Designing a minibinder for an MmcQ-like protein

A phenylalanine in a loop marks the binding site on this MmcQ-like protein from Deinococcaceae. Beside it lie strands bearing nonpolar and charged side chains, and another loop presenting tyrosine, histidine and leucine. Every structure and outcome described here is computed, and none comes from measurement.

Target sequence: MQSVTELRAACAVLPQTQETFPFDASTLVFKAGGKMYALTDIHGDPLTVSLKVQPEYGQELRAAYPAIQPSYHLNKRHWVTLILDGSVPDPLVNELLTGSHALVIRGLTRSAREELGL

Starting minibinder, 94 residues: MSEEERLYEEFKAKFDEFKELARRLGYEDLIRKASMYFAAALFTDDAEELFEMLDREVERLGSGAEELKNMLREYRDLAIKVKRLEREREAREQ

Folding the sequences together gives this model.
Amino acid sequence: MQSVTELRAACAVLPQTQETFPFDASTLVFKAGGKMYALTDIHGDPLTVSLKVQPEYGQELRAAYPAIQPSYHLNKRHWVTLILDGSVPDPLVNELLTGSHALVIRGLTRSAREELGL
Amino acid sequence: MSEEERLYEEFKAKFDEFKELARRLGYEDLIRKASMYFAAALFTDDAEELFEMLDREVERLGSGAEELKNMLREYRDLAIKVKRLEREREAREQ
């Protein structure tokens, strides 16, 4: 995965995904239930995506993959940043997107989950 | 429109003012950094920590940046207020 188009397609299949550009045309937020699970700058070079992770799994990922780094703009225990340069295998990128989405859904209020049918 | 929604819209409008000033003063790279930090703060629960990180980056700016620093402090306070109202609403919805 190396493009914004691929990233958007991979997120779009996850339940209740909404895209927003909260401030300008460059910062793209992927959210579910009003909570962010992926953050990117669509004009970034290199292109990156920041994802929520279990802290211990995040440590393992950062040790195994040079393109997986602590997040610059987020809590470094709970978030990693993937450099989307092709070095992280597509199955792992999709697993991490799905995992981030699941963590966010699990953290929603009961009212929010019921409203969204989740 | 709820107070939370009104404050959120006020925050977005004031961010446009920040962008104009940053461009005039030659701090365009700060715009993208601030946008990423504010997005993270508004859509996660880490707002105060993230604004402390942004404040440290802004403190490295030259003497001509004091107006930008003041605007960022104002936006930080507004974002914290928005997040507090969101938490209060969510507590009522449990």

The binder's first two helices meet that phenylalanine, target F23, and helix 2 continues across the strands. Helix 3 reaches target Y72 and L74, while helix 4 faces target K35. Each step edits the parent sequence, the best binder so far, and its edits are carried forward only if the result ranks better.

The first step changes M to N at position 36 and T to H at position 44. The methionine, in helix 2, rests against target T27, L39, T40 and H73, and the loop threonine against target W79. The predicted loss is large. No reliable binding arrangement emerges, perhaps because nonpolar contact is removed, though either edit could be responsible.

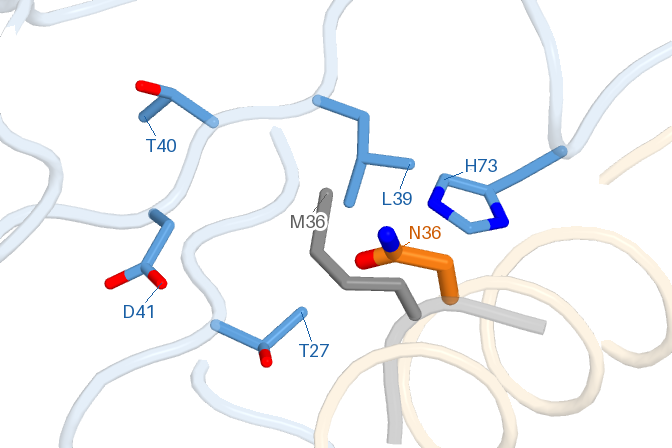
M to N at position 36, with the old side chain gray, the new one orange, and target T27, L39, T40, D41 and H73 blue. In every panel, a dashed line is a polar contact in that particular model; the discussion ignores those that don't recur across predictions.

Next comes L to K at position 61, in helix 3, where the leucine has no lasting target contact. The design ranks better and becomes the parent sequence. The lysine also finds no steady partner. Binder Y37 gains a hydrogen bond to the backbone of target Y72 as binder E57 loses its bond to that residue, an exchange that does not clearly explain the gain.

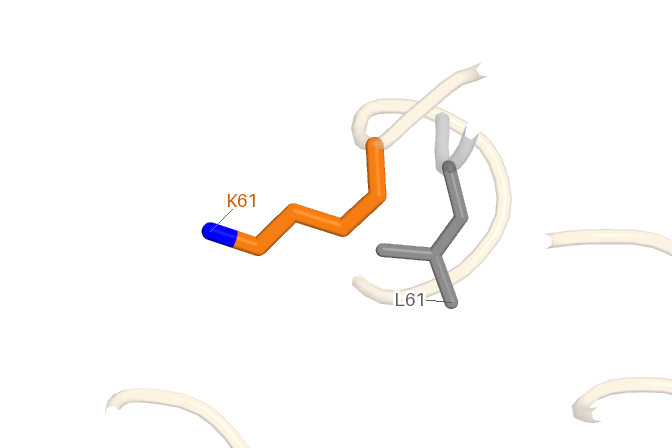
L to K at position 61, with no target residue close enough to show.

In helix 2, Y to L at position 37 accompanies A to S at position 40. The tyrosine touches target Y72 and H73, and the alanine target L74. This pair ranks worse. Serine adds a hydrogen bond to the backbone of target H73, but leucine gives up the bond and contact with target Y72, plausibly the greater cost.

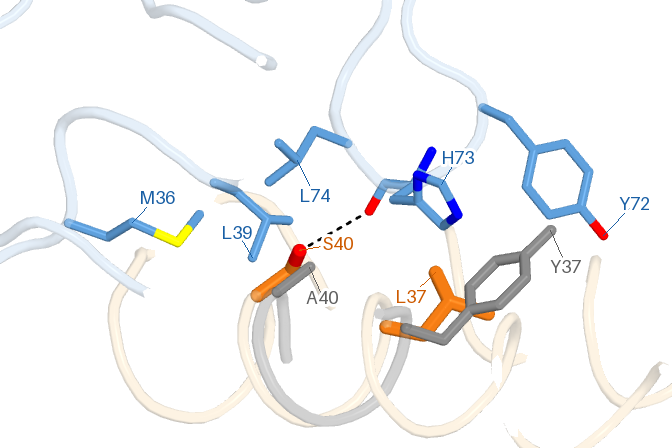
Y to L at position 37 and A to S at position 40, near target Y72, H73 and L74.

R to K at position 32 is tried with M to R at position 36. The original arginine forms a salt bridge with target D41, beside the methionine's patch around target L39. The design ranks far worse and has no dependable placement. A charge on that partly nonpolar patch may be the cause.

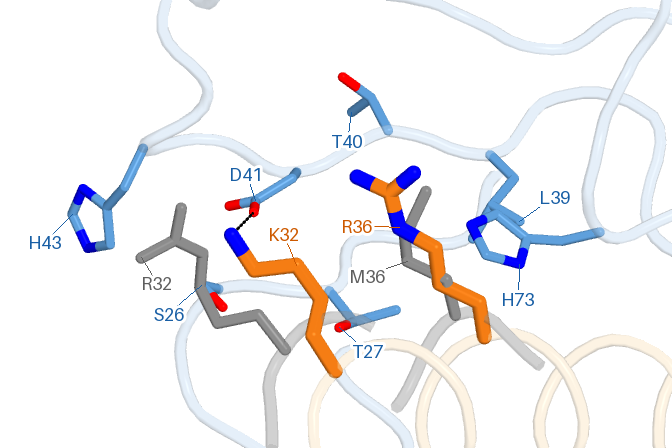
R to K at position 32 and M to R at position 36, near target S26, L39, D41 and H73.

M to R at position 36 is then made alone, again where methionine meets target T27, L39, T40, D41 and H73. It is predicted to destabilize the complex greatly. Arginine pairs with target D41 and still touches H73, but leaves the other partners. The salt bridge apparently cannot repay the lost packing.

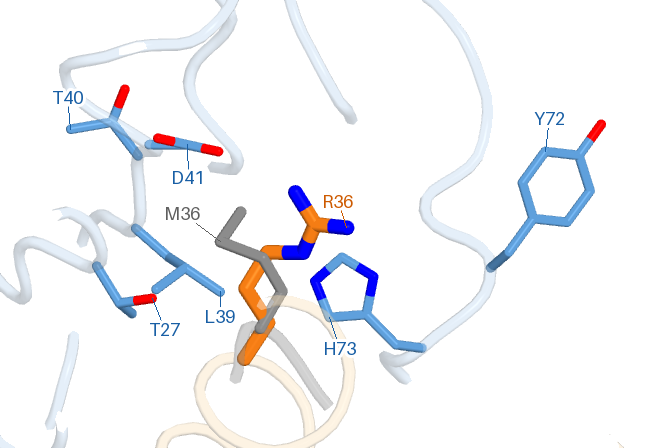
M to R at position 36, near target T27, L39, D41 and H73.

A to S at position 40 returns, now with Y to L at position 75 in helix 4. The alanine touches target L74, while the tyrosine has no steady target contact. The predicted gain is large, and both edits are kept. Serine stays against target L74, leucine remains off the interface, and binder Y8, K19 and F43 gain contacts with target F23. The helices may settle better around that ring, but neither edit can be credited alone.

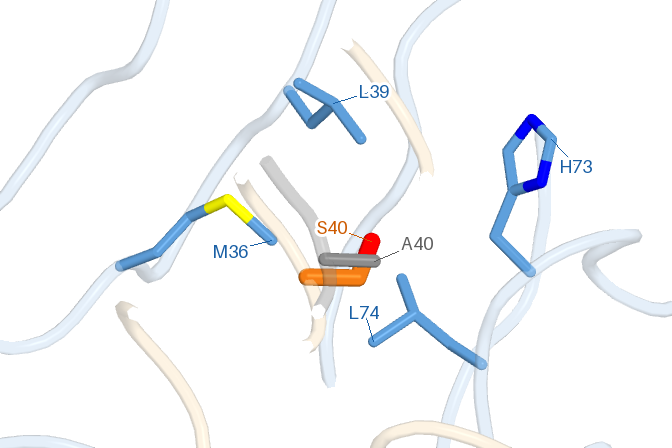
A to S at position 40, near target H73 and L74.

The following step makes I to R at position 31 and K to R at position 83. The isoleucine grazes target D24, and the lysine lies near the like charge of target K35. A large predicted loss results. Binder R31 forms a salt bridge with target D24, but the repulsion at position 83 persists. Lost contacts with target F23 and T27 suggest that the neighboring fit is disturbed.

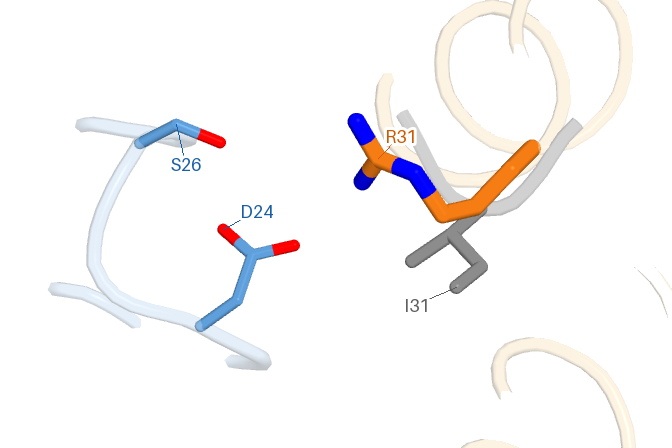
I to R at position 31, near target D24 and S26.

S to V at position 35 comes with E to R at position 48. The serine hydrogen-bonds to target T27, while the loop glutamate lies along target H73, L74 and N75, bonding backbone to backbone with H73. The result ranks far worse. Valine touches target F23 and T27 without the hydrogen bond, and arginine loses hold of the target loop. Both changes probably matter.

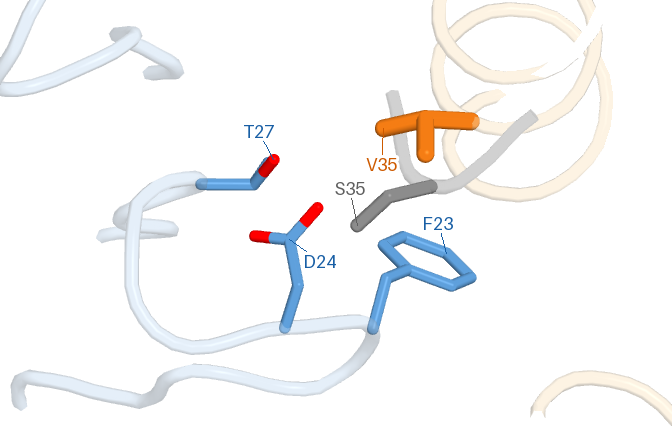
S to V at position 35, near target F23, D24 and T27.

D to N at position 46 alters a loop residue that has a salt bridge to target K52, a hydrogen bond to W79 and a backbone bond to N75. The edit brings a predicted loss. Although similar in shape, asparagine only brushes target N75, suggesting that the negative charge holds this network together.

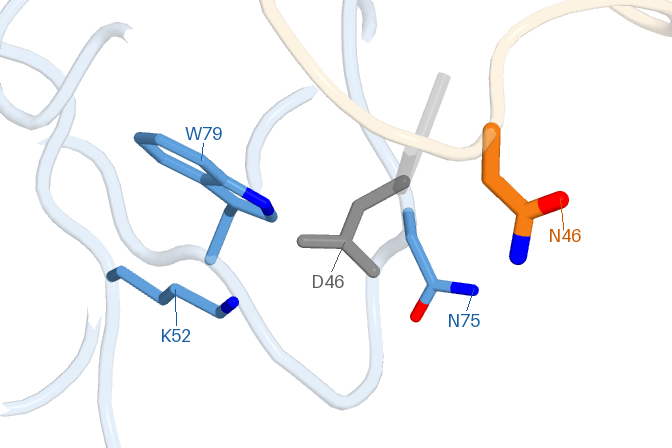
D to N at position 46, near target K52, N75 and W79.

S to K at position 35 replaces the hydroxyl bonded to target T27. The design ranks worse. Lysine reaches target F23, D24 and S26, forming a salt bridge with D24, while binder Y8 and F43 leave target F23. A long side chain seems to fit here less well than a short polar one.

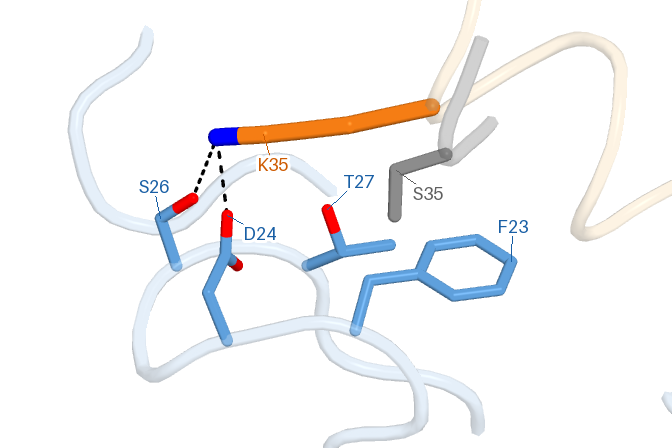
S to K at position 35, near target F23, D24, S26 and T27.

K to R at position 19 and E to D at position 86 both preserve charge. The lysine bonds to the backbone of target F23, and the glutamate pairs with target K35. Together the edits are predicted to destabilize the complex strongly. Both interactions survive, but binder Y8 and F43 lose target F23, and binder S35 loses its bond to target T27. Keeping the same partners with a different reach may shift the binder.

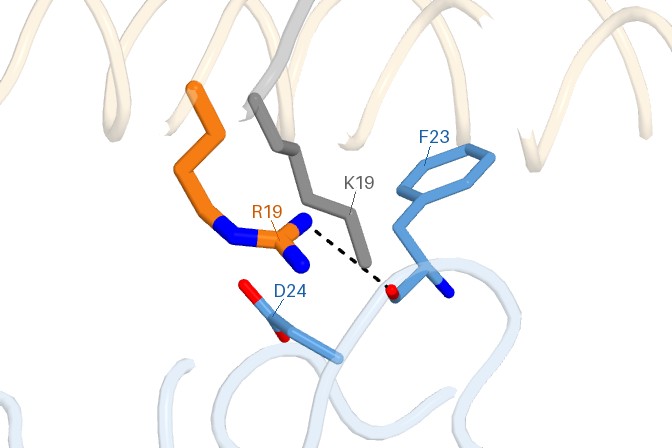
K to R at position 19, near target F23 and D24.

F to L at position 43 is combined with M to G at position 53. The phenylalanine, at the end of helix 2, nestles among target P22, F23, V29 and K31, and the methionine touches target Y72. There is a predicted loss. Leucine misses target F23 and K31, while glycine leaves target Y72 and may also loosen helix 3.

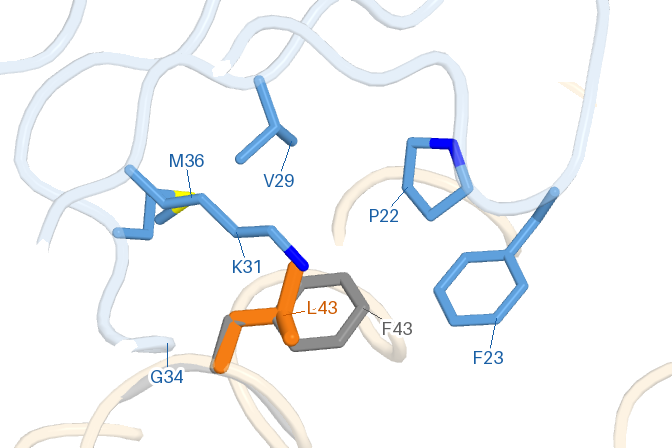
F to L at position 43, near target P22, F23, V29 and K31.

K to H at position 19 is paired with M to Y at position 36. The lysine bonds to the backbone of target F23, and the methionine now touches target L39 and H73. The ranking is essentially unchanged, so the parent sequence stays. Histidine trades the bond for contact with target D24. Tyrosine covers the patch around target L39 and bonds to the backbone of target D41, so a large uncharged residue appears acceptable, though the edits could offset each other.

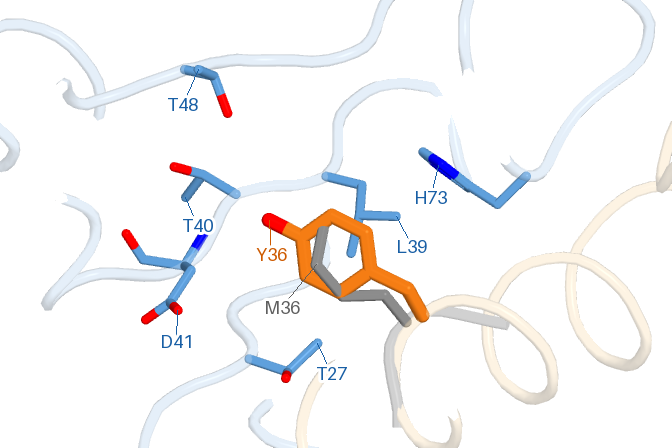
M to Y at position 36, near target T27, L39, D41 and H73.

Y to F at position 8 and S to D at position 35 alter residues that contact target F23 and T27, respectively. The predicted loss is large. Phenylalanine shifts to target P22, while aspartate loses the hydrogen bond and sits near target D24, where repulsion is a likely penalty.

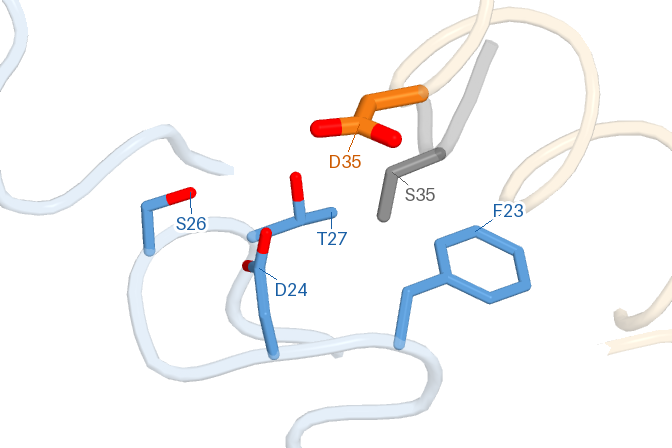
S to D at position 35, near target D24 and T27.

Another step makes A to V at position 41 and M to H at position 53. The alanine has no steady target partner, and the methionine leans on target Y72. The pair is predicted to stabilize the complex and enters the parent sequence. Valine stays off the interface, histidine hydrogen-bonds to target Y72, and binder E93 gains a bond to target T109. These bonds may explain the gain, although valine could contribute within the binder.

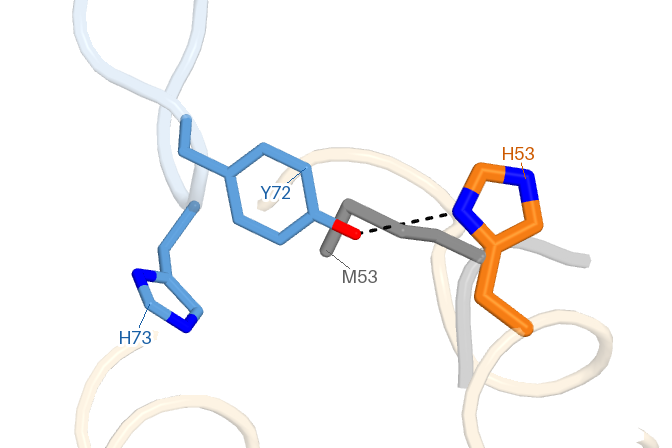
M to H at position 53, near target Y72 and H73.

F to I at position 43 joins E to D at position 93. The phenylalanine touches target P22, F23, V29, K31 and M36, and the glutamate target T109 and S111. This design ranks far worse. Isoleucine loses target F23, K31 and the backbone bond to target M36, while aspartate makes no lasting contact. Both replacements may lack the necessary reach.

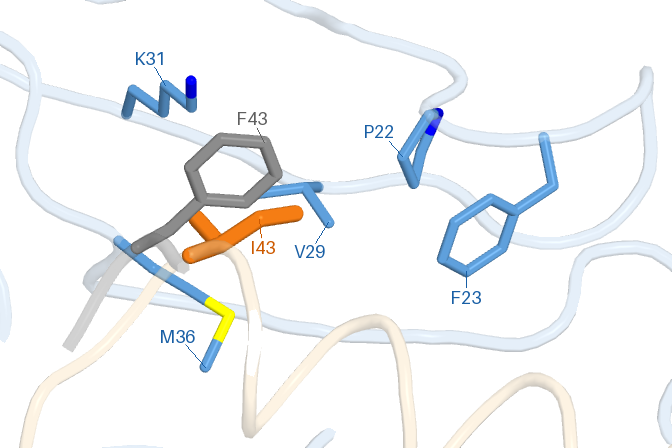
F to I at position 43, near target P22, F23, V29, K31 and M36.

S to M at position 35 and H to E at position 53 replace a serine bonded to target D24 and T27 and a histidine bonded to target Y72. A predicted loss follows. Methionine lies against target F23 and D24, and glutamate pairs with target K76, apparently too little to replace those hydrogen bonds.

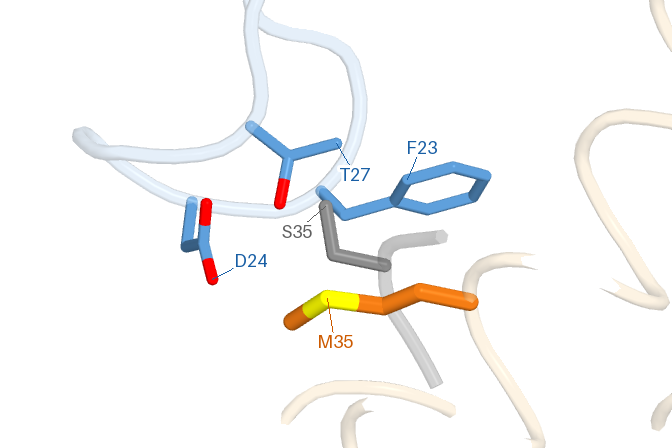
S to M at position 35, near target F23, D24 and T27.

A to T at position 39 is made with E to R at position 90. The alanine lightly touches target F23, V29, M36 and L39, and the glutamate forms a salt bridge with target K35. The design ranks worse. Threonine makes only glancing contacts in largely nonpolar surroundings. Arginine bonds to the backbone of target G107 but brings positive charge near target K35, a probable cost.

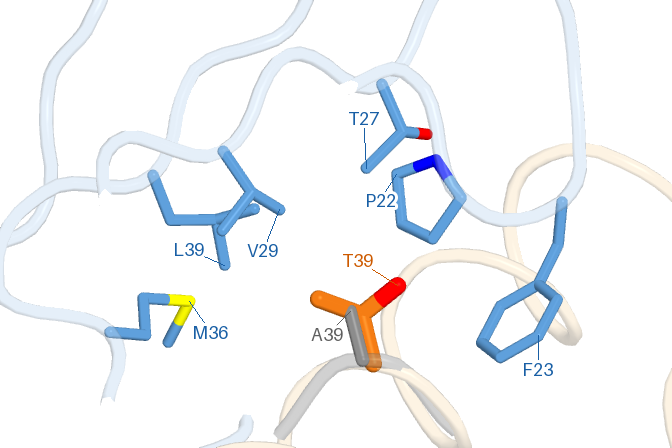
A to T at position 39, near target F23, V29, M36 and L39.

K to I at position 12 comes with A to V at position 39. The lysine rests on target F23, and the alanine skims target F23, V29, M36 and L39. The outcome is a large predicted loss. Isoleucine keeps its contact and valine presses more closely on that patch, yet binder Y8 leaves target F23 and binder R32 loses its salt bridge to target D41. Extra bulk at position 39 may wedge the surfaces apart, though its effect is not isolated.

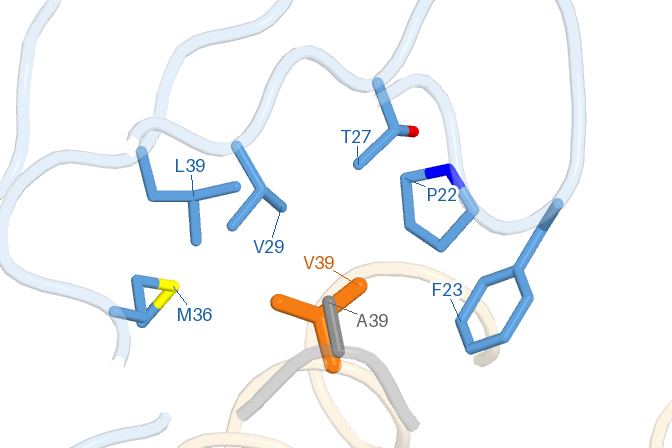
A to V at position 39, near target F23, V29, M36 and L39.

The best design overall is: MSEEERLYEEFKAKFDEFKELARRLGYEDLIRKASMYFASVLFTDDAEELFEHLDREVERKGSGAEELKNMLRELRDLAIKVKRLEREREAREQ

It carries A to S at position 40, A to V at position 41, M to H at position 53, L to K at position 61 and Y to L at position 75. It ranks far better than the start, and its interface is predicted with confidence.

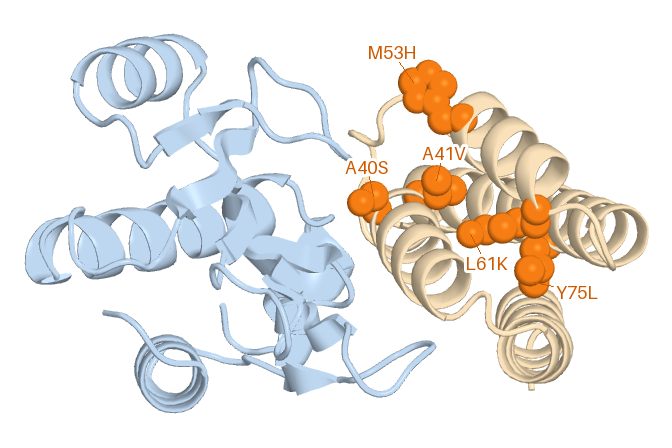
The final complex, with the target pale blue, the binder pale orange and side chains that differ from the start as orange spheres.

The predictions favor a binder that surrounds target F23 with aromatic and aliphatic groups, here from Y8, F11, K12, F15, K19, L42 and F43. Along helix 2 they favor a small hydrogen-bonding serine at position 35, a large uncharged residue such as methionine or tyrosine at 36, alanine at 39 and phenylalanine at 43. Around this center, the preferred partners are aspartate at 46 for target K52 and W79, glutamate at 48 along the target H73 loop, histidine at 53 for target Y72, and glutamates at 86 and 90 for target K35.

Single edits argue most directly against arginine at binder position 36, lysine at 35 and removal of the charge at 46. Paired edits also caution against branched residues at 39 and smaller ones at 43. On this target, a new salt bridge is not predicted to pay when it displaces existing packing or hydrogen bonds.